The binder, a 71-residue minibinder, covered a mostly helical face of a DALR domain-containing protein from Bacillales. Nonpolar side chains from neighbouring helices lined this surface, with polar residues and a loop at its edges.

Target sequence: LMISVHYRSPINYNLELVESARSGLERIRNSYQLIEERAQIATNIENQQTYIDQIDAILNRFETVMNDDFNTANAITAWYDLAKLANKYVLENTTSTEVIDKFKAVYQIFSDVLGVPLKSKNADELLDEDVEKLIEERNEARKNKDFARADEIRDMLKSQNIILEDTPQGVRFKRG

Starting binder: QRIRVSREEYAIAIMQQFIVVQELKAAKRQLKAARGDRRRRRELRRMIRELRRMNRRLKRRIRRYWRILRQ

A model of the two together, with the target as the first chain:
Amino acid sequence: LMISVHYRSPINYNLELVESARSGLERIRNSYQLIEERAQIATNIENQQTYIDQIDAILNRFETVMNDDFNTANAITAWYDLAKLANKYVLENTTSTEVIDKFKAVYQIFSDVLGVPLKSKNADELLDEDVEKLIEERNEARKNKDFARADEIRDMLKSQNIILEDTPQGVRFKRG
Amino acid sequence: QRIRVSREEYAIAIMQQFIVVQELKAAKRQLKAARGDRRRRRELRRMIRELRRMNRRLKRRIRRYWRILRQ
């Protein structure tokens, strides 16, 4: 979509540019979220090599443009191509763990190289409902004396700035 | 003294620069296709100059933000 500069005041163009930039970033982040969601039901299936090949081609293009002269604009083009492919892939009847893991790895590479987070800070927060479900899982693990799993859950929540408090009334949490 | 820049502000600047570069590419293609149209070519050249200025400003902003975020 082309935004014409000669028909707009500089202030109006800058506002439209910010809005378009936010929308583009949301599209990348939403495609990643869809991959994460699809991962929950991915299976070990074969013969999806054409998706692997396409992801590899996109990764290679990204690396080429960044190695050559730090061309972030062309790198974003490659990221949009990855997002488009991801959006197509999540609509398949079955999806493989191998392809899903490949998408995740490449998204992480693009995020690390460009410095663009895959999630906004607000979008990265676990919902209170999700935290409550994890607390219930931790309580069950402790009841079954699976202390390794309980510690794993506590550590994961801590990594997202969620601190558990064991009280006589039960387990509570706070953010921060 | 110290200027704080969030990761989100940096990400927006990256995306803004991408959009400006895409518009610059499109304007250059249109200029190529507008042979014989003096008025249209003049308008496109003006637009290309403005997009180039915007691209330079965004590049400087991105470099500045990146340096701040690394500290």

The binder's first helix lay along the target stretches L17 to R29 and T72 to Y80, reaching the loop at G115 to P117. Its second helix touched the target's N-terminal region. All structures and outcomes here were predicted by computation, and none was tested experimentally.

## Round 1

With Q16->R/V20->S, predicted binding was much weaker. Binder Q16 and V20 had both rested against target L17. The arginine lay against target V18 instead, the small, polar serine found no steady partner, and the binder shifted. Uncovering the leucine may have been costly, although the two changes were not tested separately.

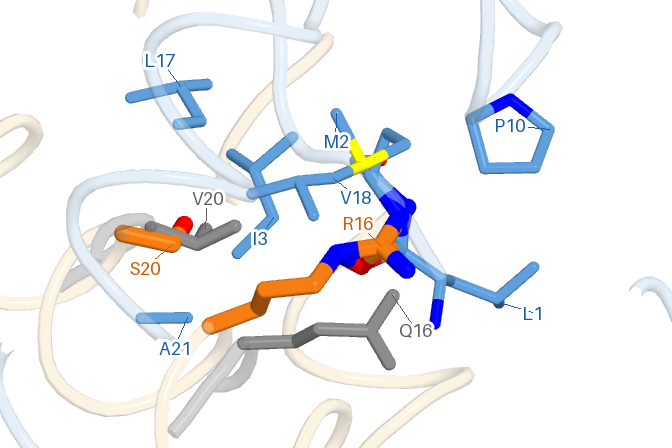
Q16->R/V20->S near target L17, V18 and A21, with the old binder laid onto the new pose, old side chains in gray, new ones in orange and target residues in blue. Throughout, dashed lines are the polar contacts of just the one model drawn; the description keeps to bonds found in a majority of the models.

## Round 2

M15->R/E23->Y sharply reduced predicted binding, and the binder could no longer be placed with confidence. Binder M15 had filled a largely nonpolar pocket made of target A21, G24, L25, I28, I76 and Y80, while E23 had touched target M2 and hydrogen-bonded to the backbone of I3. Burying a charge in that pocket is a plausible cause, but the tyrosine may have contributed.

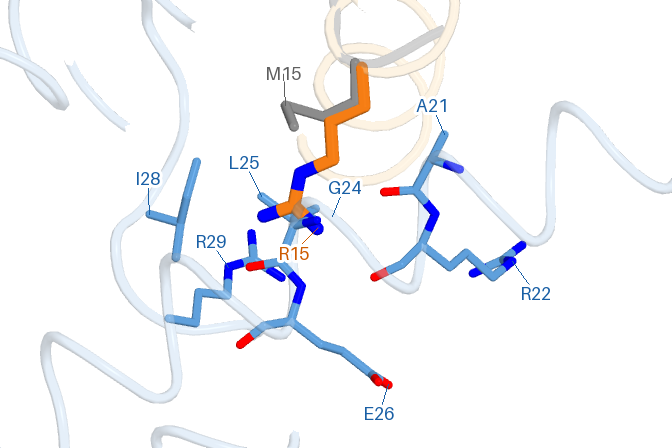
M15->R near target A21, G24, L25 and I28, with the variant laid onto the earlier design's pose.

## Round 3

The pair F18->I/I19->M was predicted to be very harmful. Binder F18 had lain against target A73, I76, T77 and Y80, and I19 against target L17, S20 and A21. No reliable pose emerged, so the new contacts were unknown. Both replacements were hydrophobic, suggesting that shape mattered here: isoleucine lacks a flat ring, and methionine is more flexible than the branched side chain it replaced.

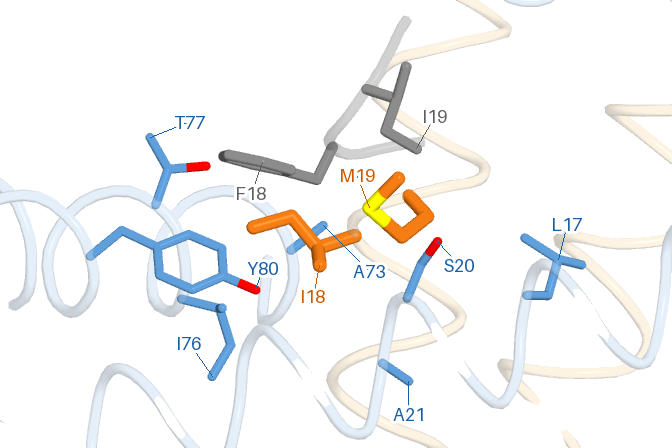
F18->I/I19->M with target L17, S20, A21, A73, I76, T77 and Y80.

## Round 4

Predicted binding was weaker after A11->G/M54->E. The methyl group of binder A11 had nestled against target L25 and V116, which glycine hardly reached. On the second helix, M54 had leaned on target Y13, whereas glutamate only grazed Y13, N14 and L17. The binder also moved. Either loss of nonpolar contact could explain the result, and glycine tends to destabilize helices as well.

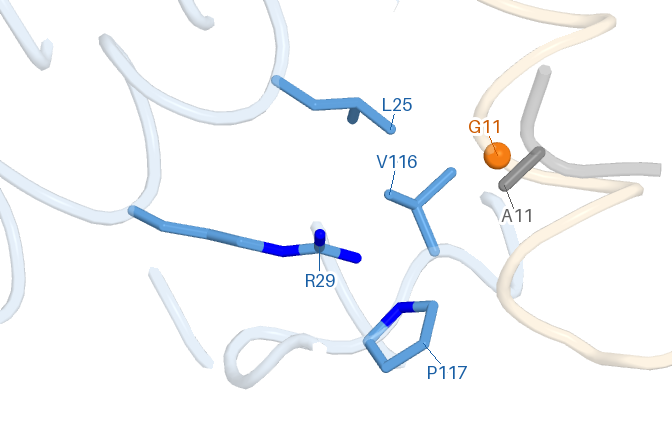
A11->G beside target L25, R29, V116 and P117.

## Round 5

R7->T/A11->G left predicted binding far weaker. Threonine kept the contact that binder R7 had made with target P117, but glycine again fell short of target L25 and V116, and binder L51 lost target V5. A11->G was common to this round and the last, which made it a likely liability, though it was never tried alone.

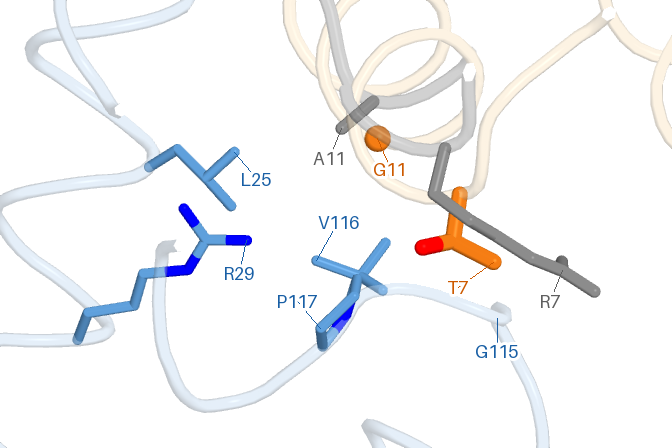
R7->T/A11->G with target L25, G115, V116 and P117.

## Round 6

For R7->W/F18->H, predicted binding was stronger. Binder R7 had touched only target P117, while the broad tryptophan ring covered both G115 and P117. Histidine kept the phenylalanine's contacts with target A73, I76 and Y80 and added a hydrogen bond to T77. A polar ring may suit this spot, where a hydroxyl sits among hydrophobic groups, but the gain could have come from either change. The pose shifted, with binder A11 leaving target L25 and M47 moving to target I3. This variant became the working design.

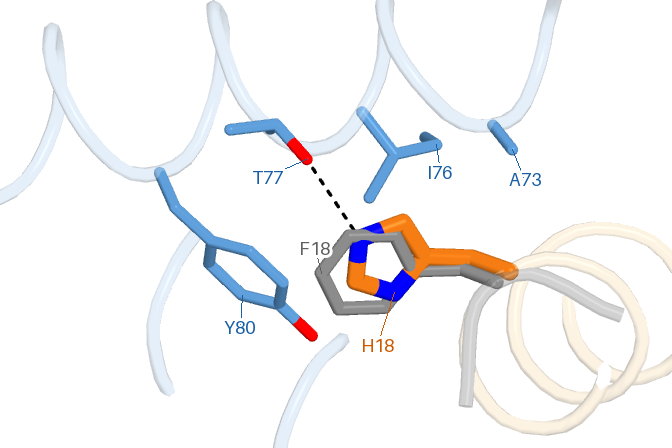
F18->H among target A73, I76, T77 and Y80.

## Round 7

E8->L/Y10->L/L51->Q greatly reduced predicted binding. Binder E8 gave up its salt bridge with target R29, and the leucine met the distant target residues M156 and Q160 in a shifted pose. Binder Y10 had hydrogen-bonded to the backbone of target L114 and rested on G115, but leucine only brushed L114. Position 51 traded packing against target I3 for a faint contact with Y13. The loss of polar anchors at positions 8 and 10 may have let the helix slip.

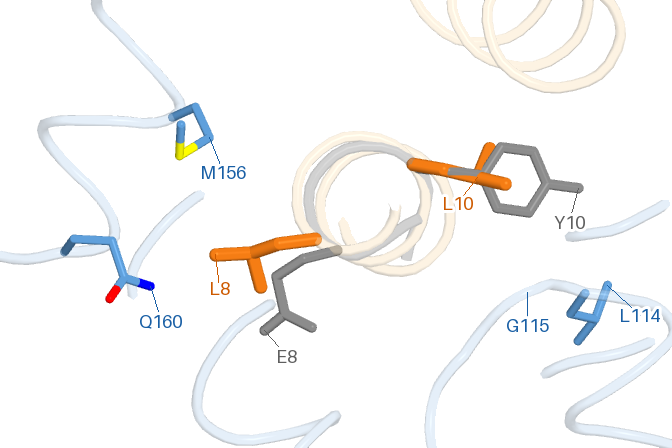
E8->L/Y10->L with target L114, G115, M156 and Q160, the old binder laid onto the new pose.

## Round 8

The changes I12->V/K25->Q/M47->V were predicted to be harmful. Binder I12 had spanned target A21 and R22, and the shorter valine reached only R22. Glutamine did not keep the hydrogen bond from binder K25 to target N74, while position 47 still touched target I3. The pose moved, and the lost reach at positions 12 and 25 offered the likeliest explanation.

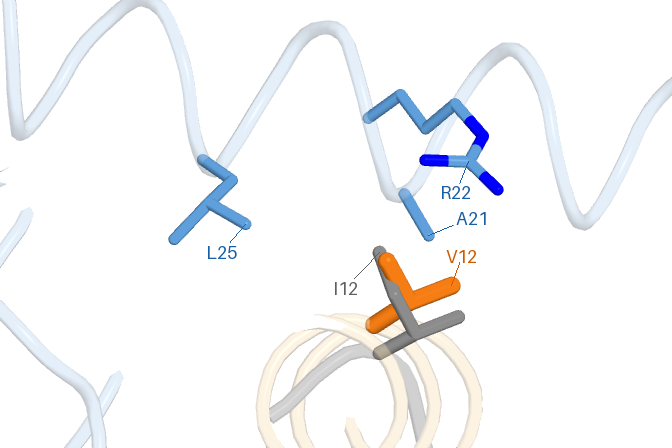
I12->V next to target A21, R22 and L25.

## Round 9

Predicted binding was much reduced with Q16->Y/E23->D/K25->V. Binder position 16 moved from target L17 and A21 to L17 and V18. Binder E23 had touched target I3 and hydrogen-bonded to Y13, whereas aspartate formed a salt bridge with target R8. Valine could not replace the lysine's bond to target N74, and in the shifted pose binder V20 left target L17. The new salt bridge apparently did not offset these losses.

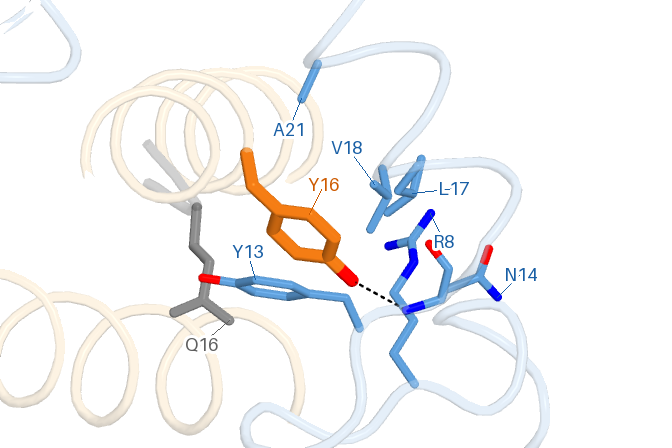
Q16->Y with target Y13, N14, L17, V18 and A21.

## Round 10

M15->L/E23->W/R46->V made predicted binding substantially weaker. Leucine stayed in the pocket of binder M15 but no longer reached target L25. Tryptophan spread over target M2, I3, Y13, E16 and L17 without the glutamate's hydrogen bond to Y13. Binder position 46, previously without a steady partner, just grazed target Y7. As the binder shifted, its Y10 lost the bond to target L114 and its I14 left target V116. The shorter leucine or the bulky tryptophan may have unseated the helix.

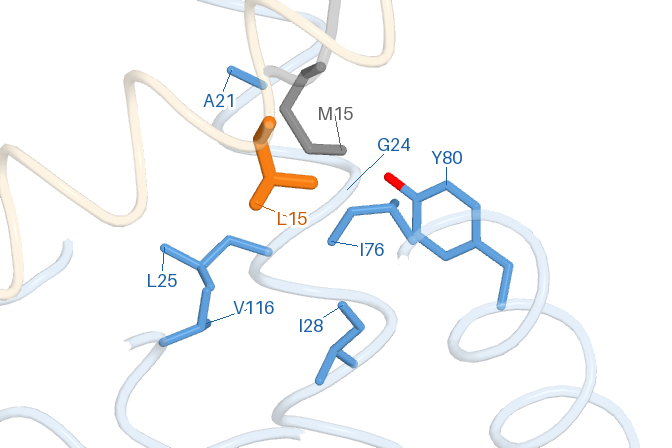
M15->L surrounded by target A21, G24, L25, I28, I76, Y80 and V116.

## Round 11

With E9->D/Y10->H/M47->L, predicted binding improved. Binder position 9 had no steady target contact before or after. Histidine preserved the tyrosine's hydrogen bond to the backbone of target L114 and its contact with G115. Binder M47 had packed against target I3, while leucine only skimmed I3 and V5. These local contacts did not explain the gain. Elsewhere, binder I14 met target T72, M15 met target I28 and W66 met target G115, perhaps reflecting a closer fit. All three changes were carried into the working design.

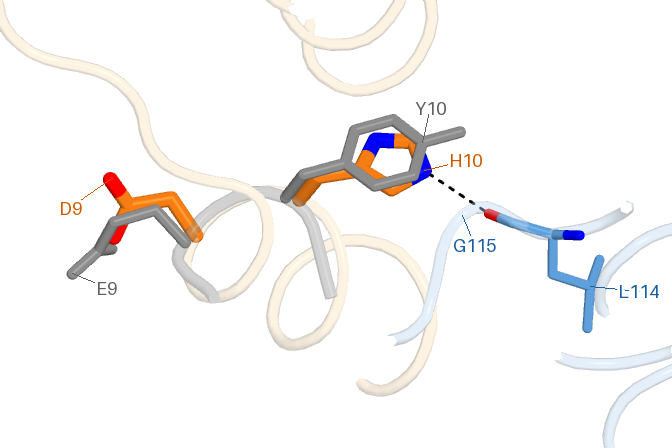
E9->D/Y10->H with target L114 and G115.

## Round 12

E23->Q/E50->D left predicted binding essentially unchanged. Binder E23 now made only marginal contact with target M2 and Y13, and glutamine both packed against Y13 and hydrogen-bonded to it. Binder position 50 had no steady partner in either form. The added bond brought no evident benefit, possibly because it lay at the rim, and the working design stayed as it was.

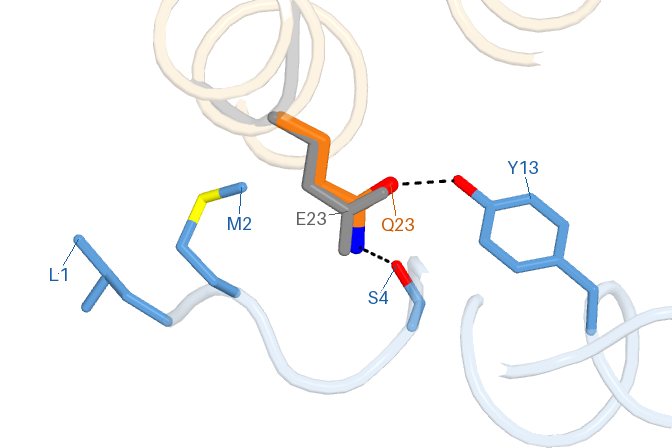
E23->Q near target L1, M2, S4 and Y13.

## Round 13

The combination E23->Q/E50->D/R70->Q was predicted to be harmless, though no improvement on the working design. Binder Q23 again bonded to target Y13, and positions 50 and 70 made no lasting target contact. Comparison with round 12 suggested that R70->Q itself mattered little. These changes were not kept.

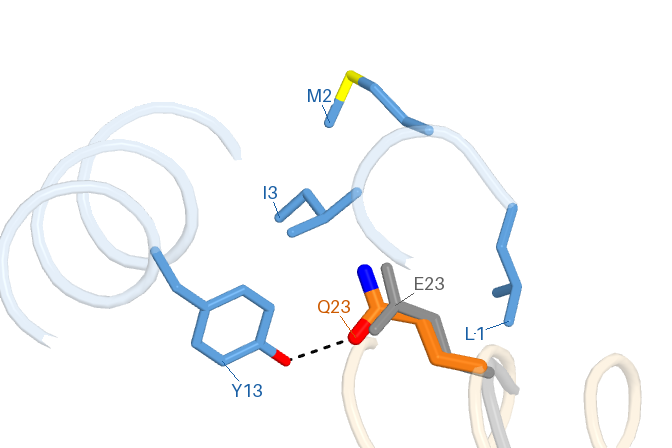
E23->Q with target L1, M2, I3 and Y13.

## Round 14

After H10->L/M15->H/L44->Y, predicted binding was far weaker, with no dependable placement of the binder. Leucine had no side-chain donor to replace the bond from binder H10 to the backbone of target L114. Histidine put a rigid, polar ring where binder M15 had fitted among target L25, I28, I76 and Y80. Binder L44 had no steady target contact, so the other two changes were the likelier causes.

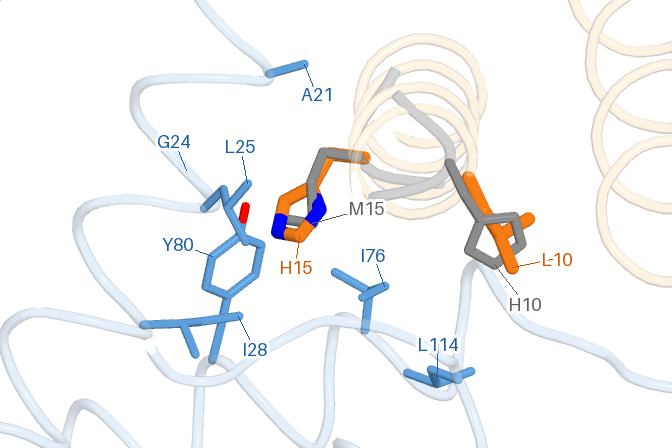
H10->L/M15->H with target A21, G24, L25, I28, I76, Y80 and L114.

## Round 15

I14->R/I19->K reduced predicted binding. Arginine kept the contacts of binder I14 with target I76 and V116 but lost T72. It bonded to the backbone of target L114, while binder H10 switched to the backbone of G115. Lysine retained target L17 but not the contacts of binder I19 with S20 and A21, and binder M15 lost target I28. Long, charged side chains probably fitted these largely nonpolar sites less well than isoleucine.

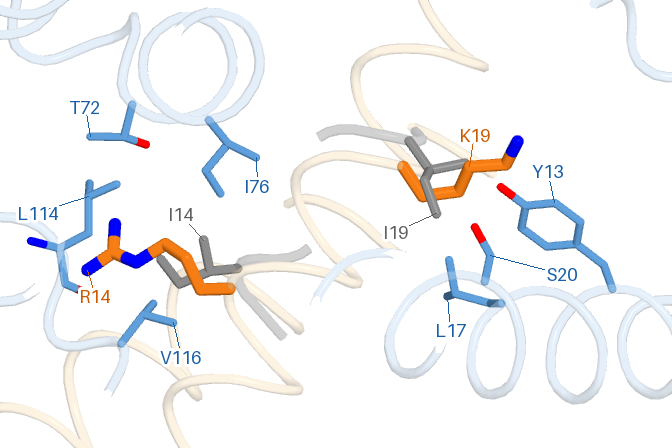
I14->R/I19->K with target L17, S20, T72, I76, L114 and V116.

## The final design

The best design came from round 11 and carried R7->W/E9->D/Y10->H/F18->H/M47->L. Its predicted binding was much stronger than that of the starting binder, and its interface was modelled with confidence.

Final binder: QRIRVSWEDHAIAIMQQHIVVQELKAAKRQLKAARGDRRRRRELRRLIRELRRMNRRLKRRIRRYWRILRQ

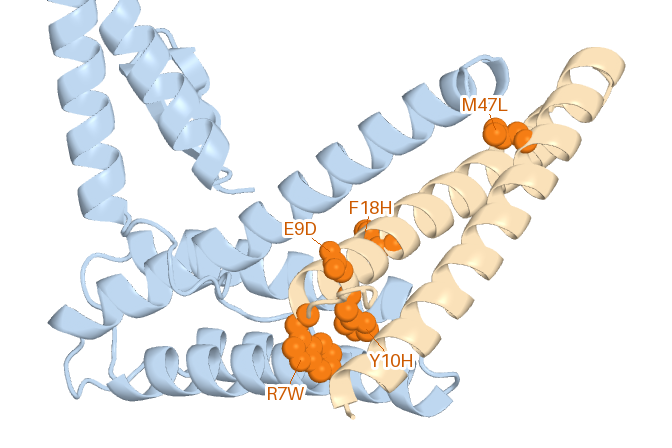
The whole final complex, with the target in pale blue, the binder in pale orange and side chains that differ from the start as orange spheres.

## What the target wants

Because changes came in groups, preferences at single positions remained inferences. The predictions favored a nonpolar core on the binder's first helix: methionine at 15 in the pocket bounded by target L25, I28, I76 and Y80, isoleucine at 12, 14 and 19, alanine at 11 against target V116, and valine at 20 against target L17.

Around that core, they favored rings: tryptophan at 7 over target G115 and P117, a hydrogen-bonding ring at 10 for the backbone of target L114, and histidine at 18 beside target T77. Binder E8 and K25 supplied polar anchors to target R29 and N74. Conservative changes at binder positions 9, 50 and 70, and glutamine at 23, were tolerated.

The predictions argued against charged or shortened side chains in the core, glycine at 11, leucine at 10, large aromatics at 23, and giving up the polar anchors.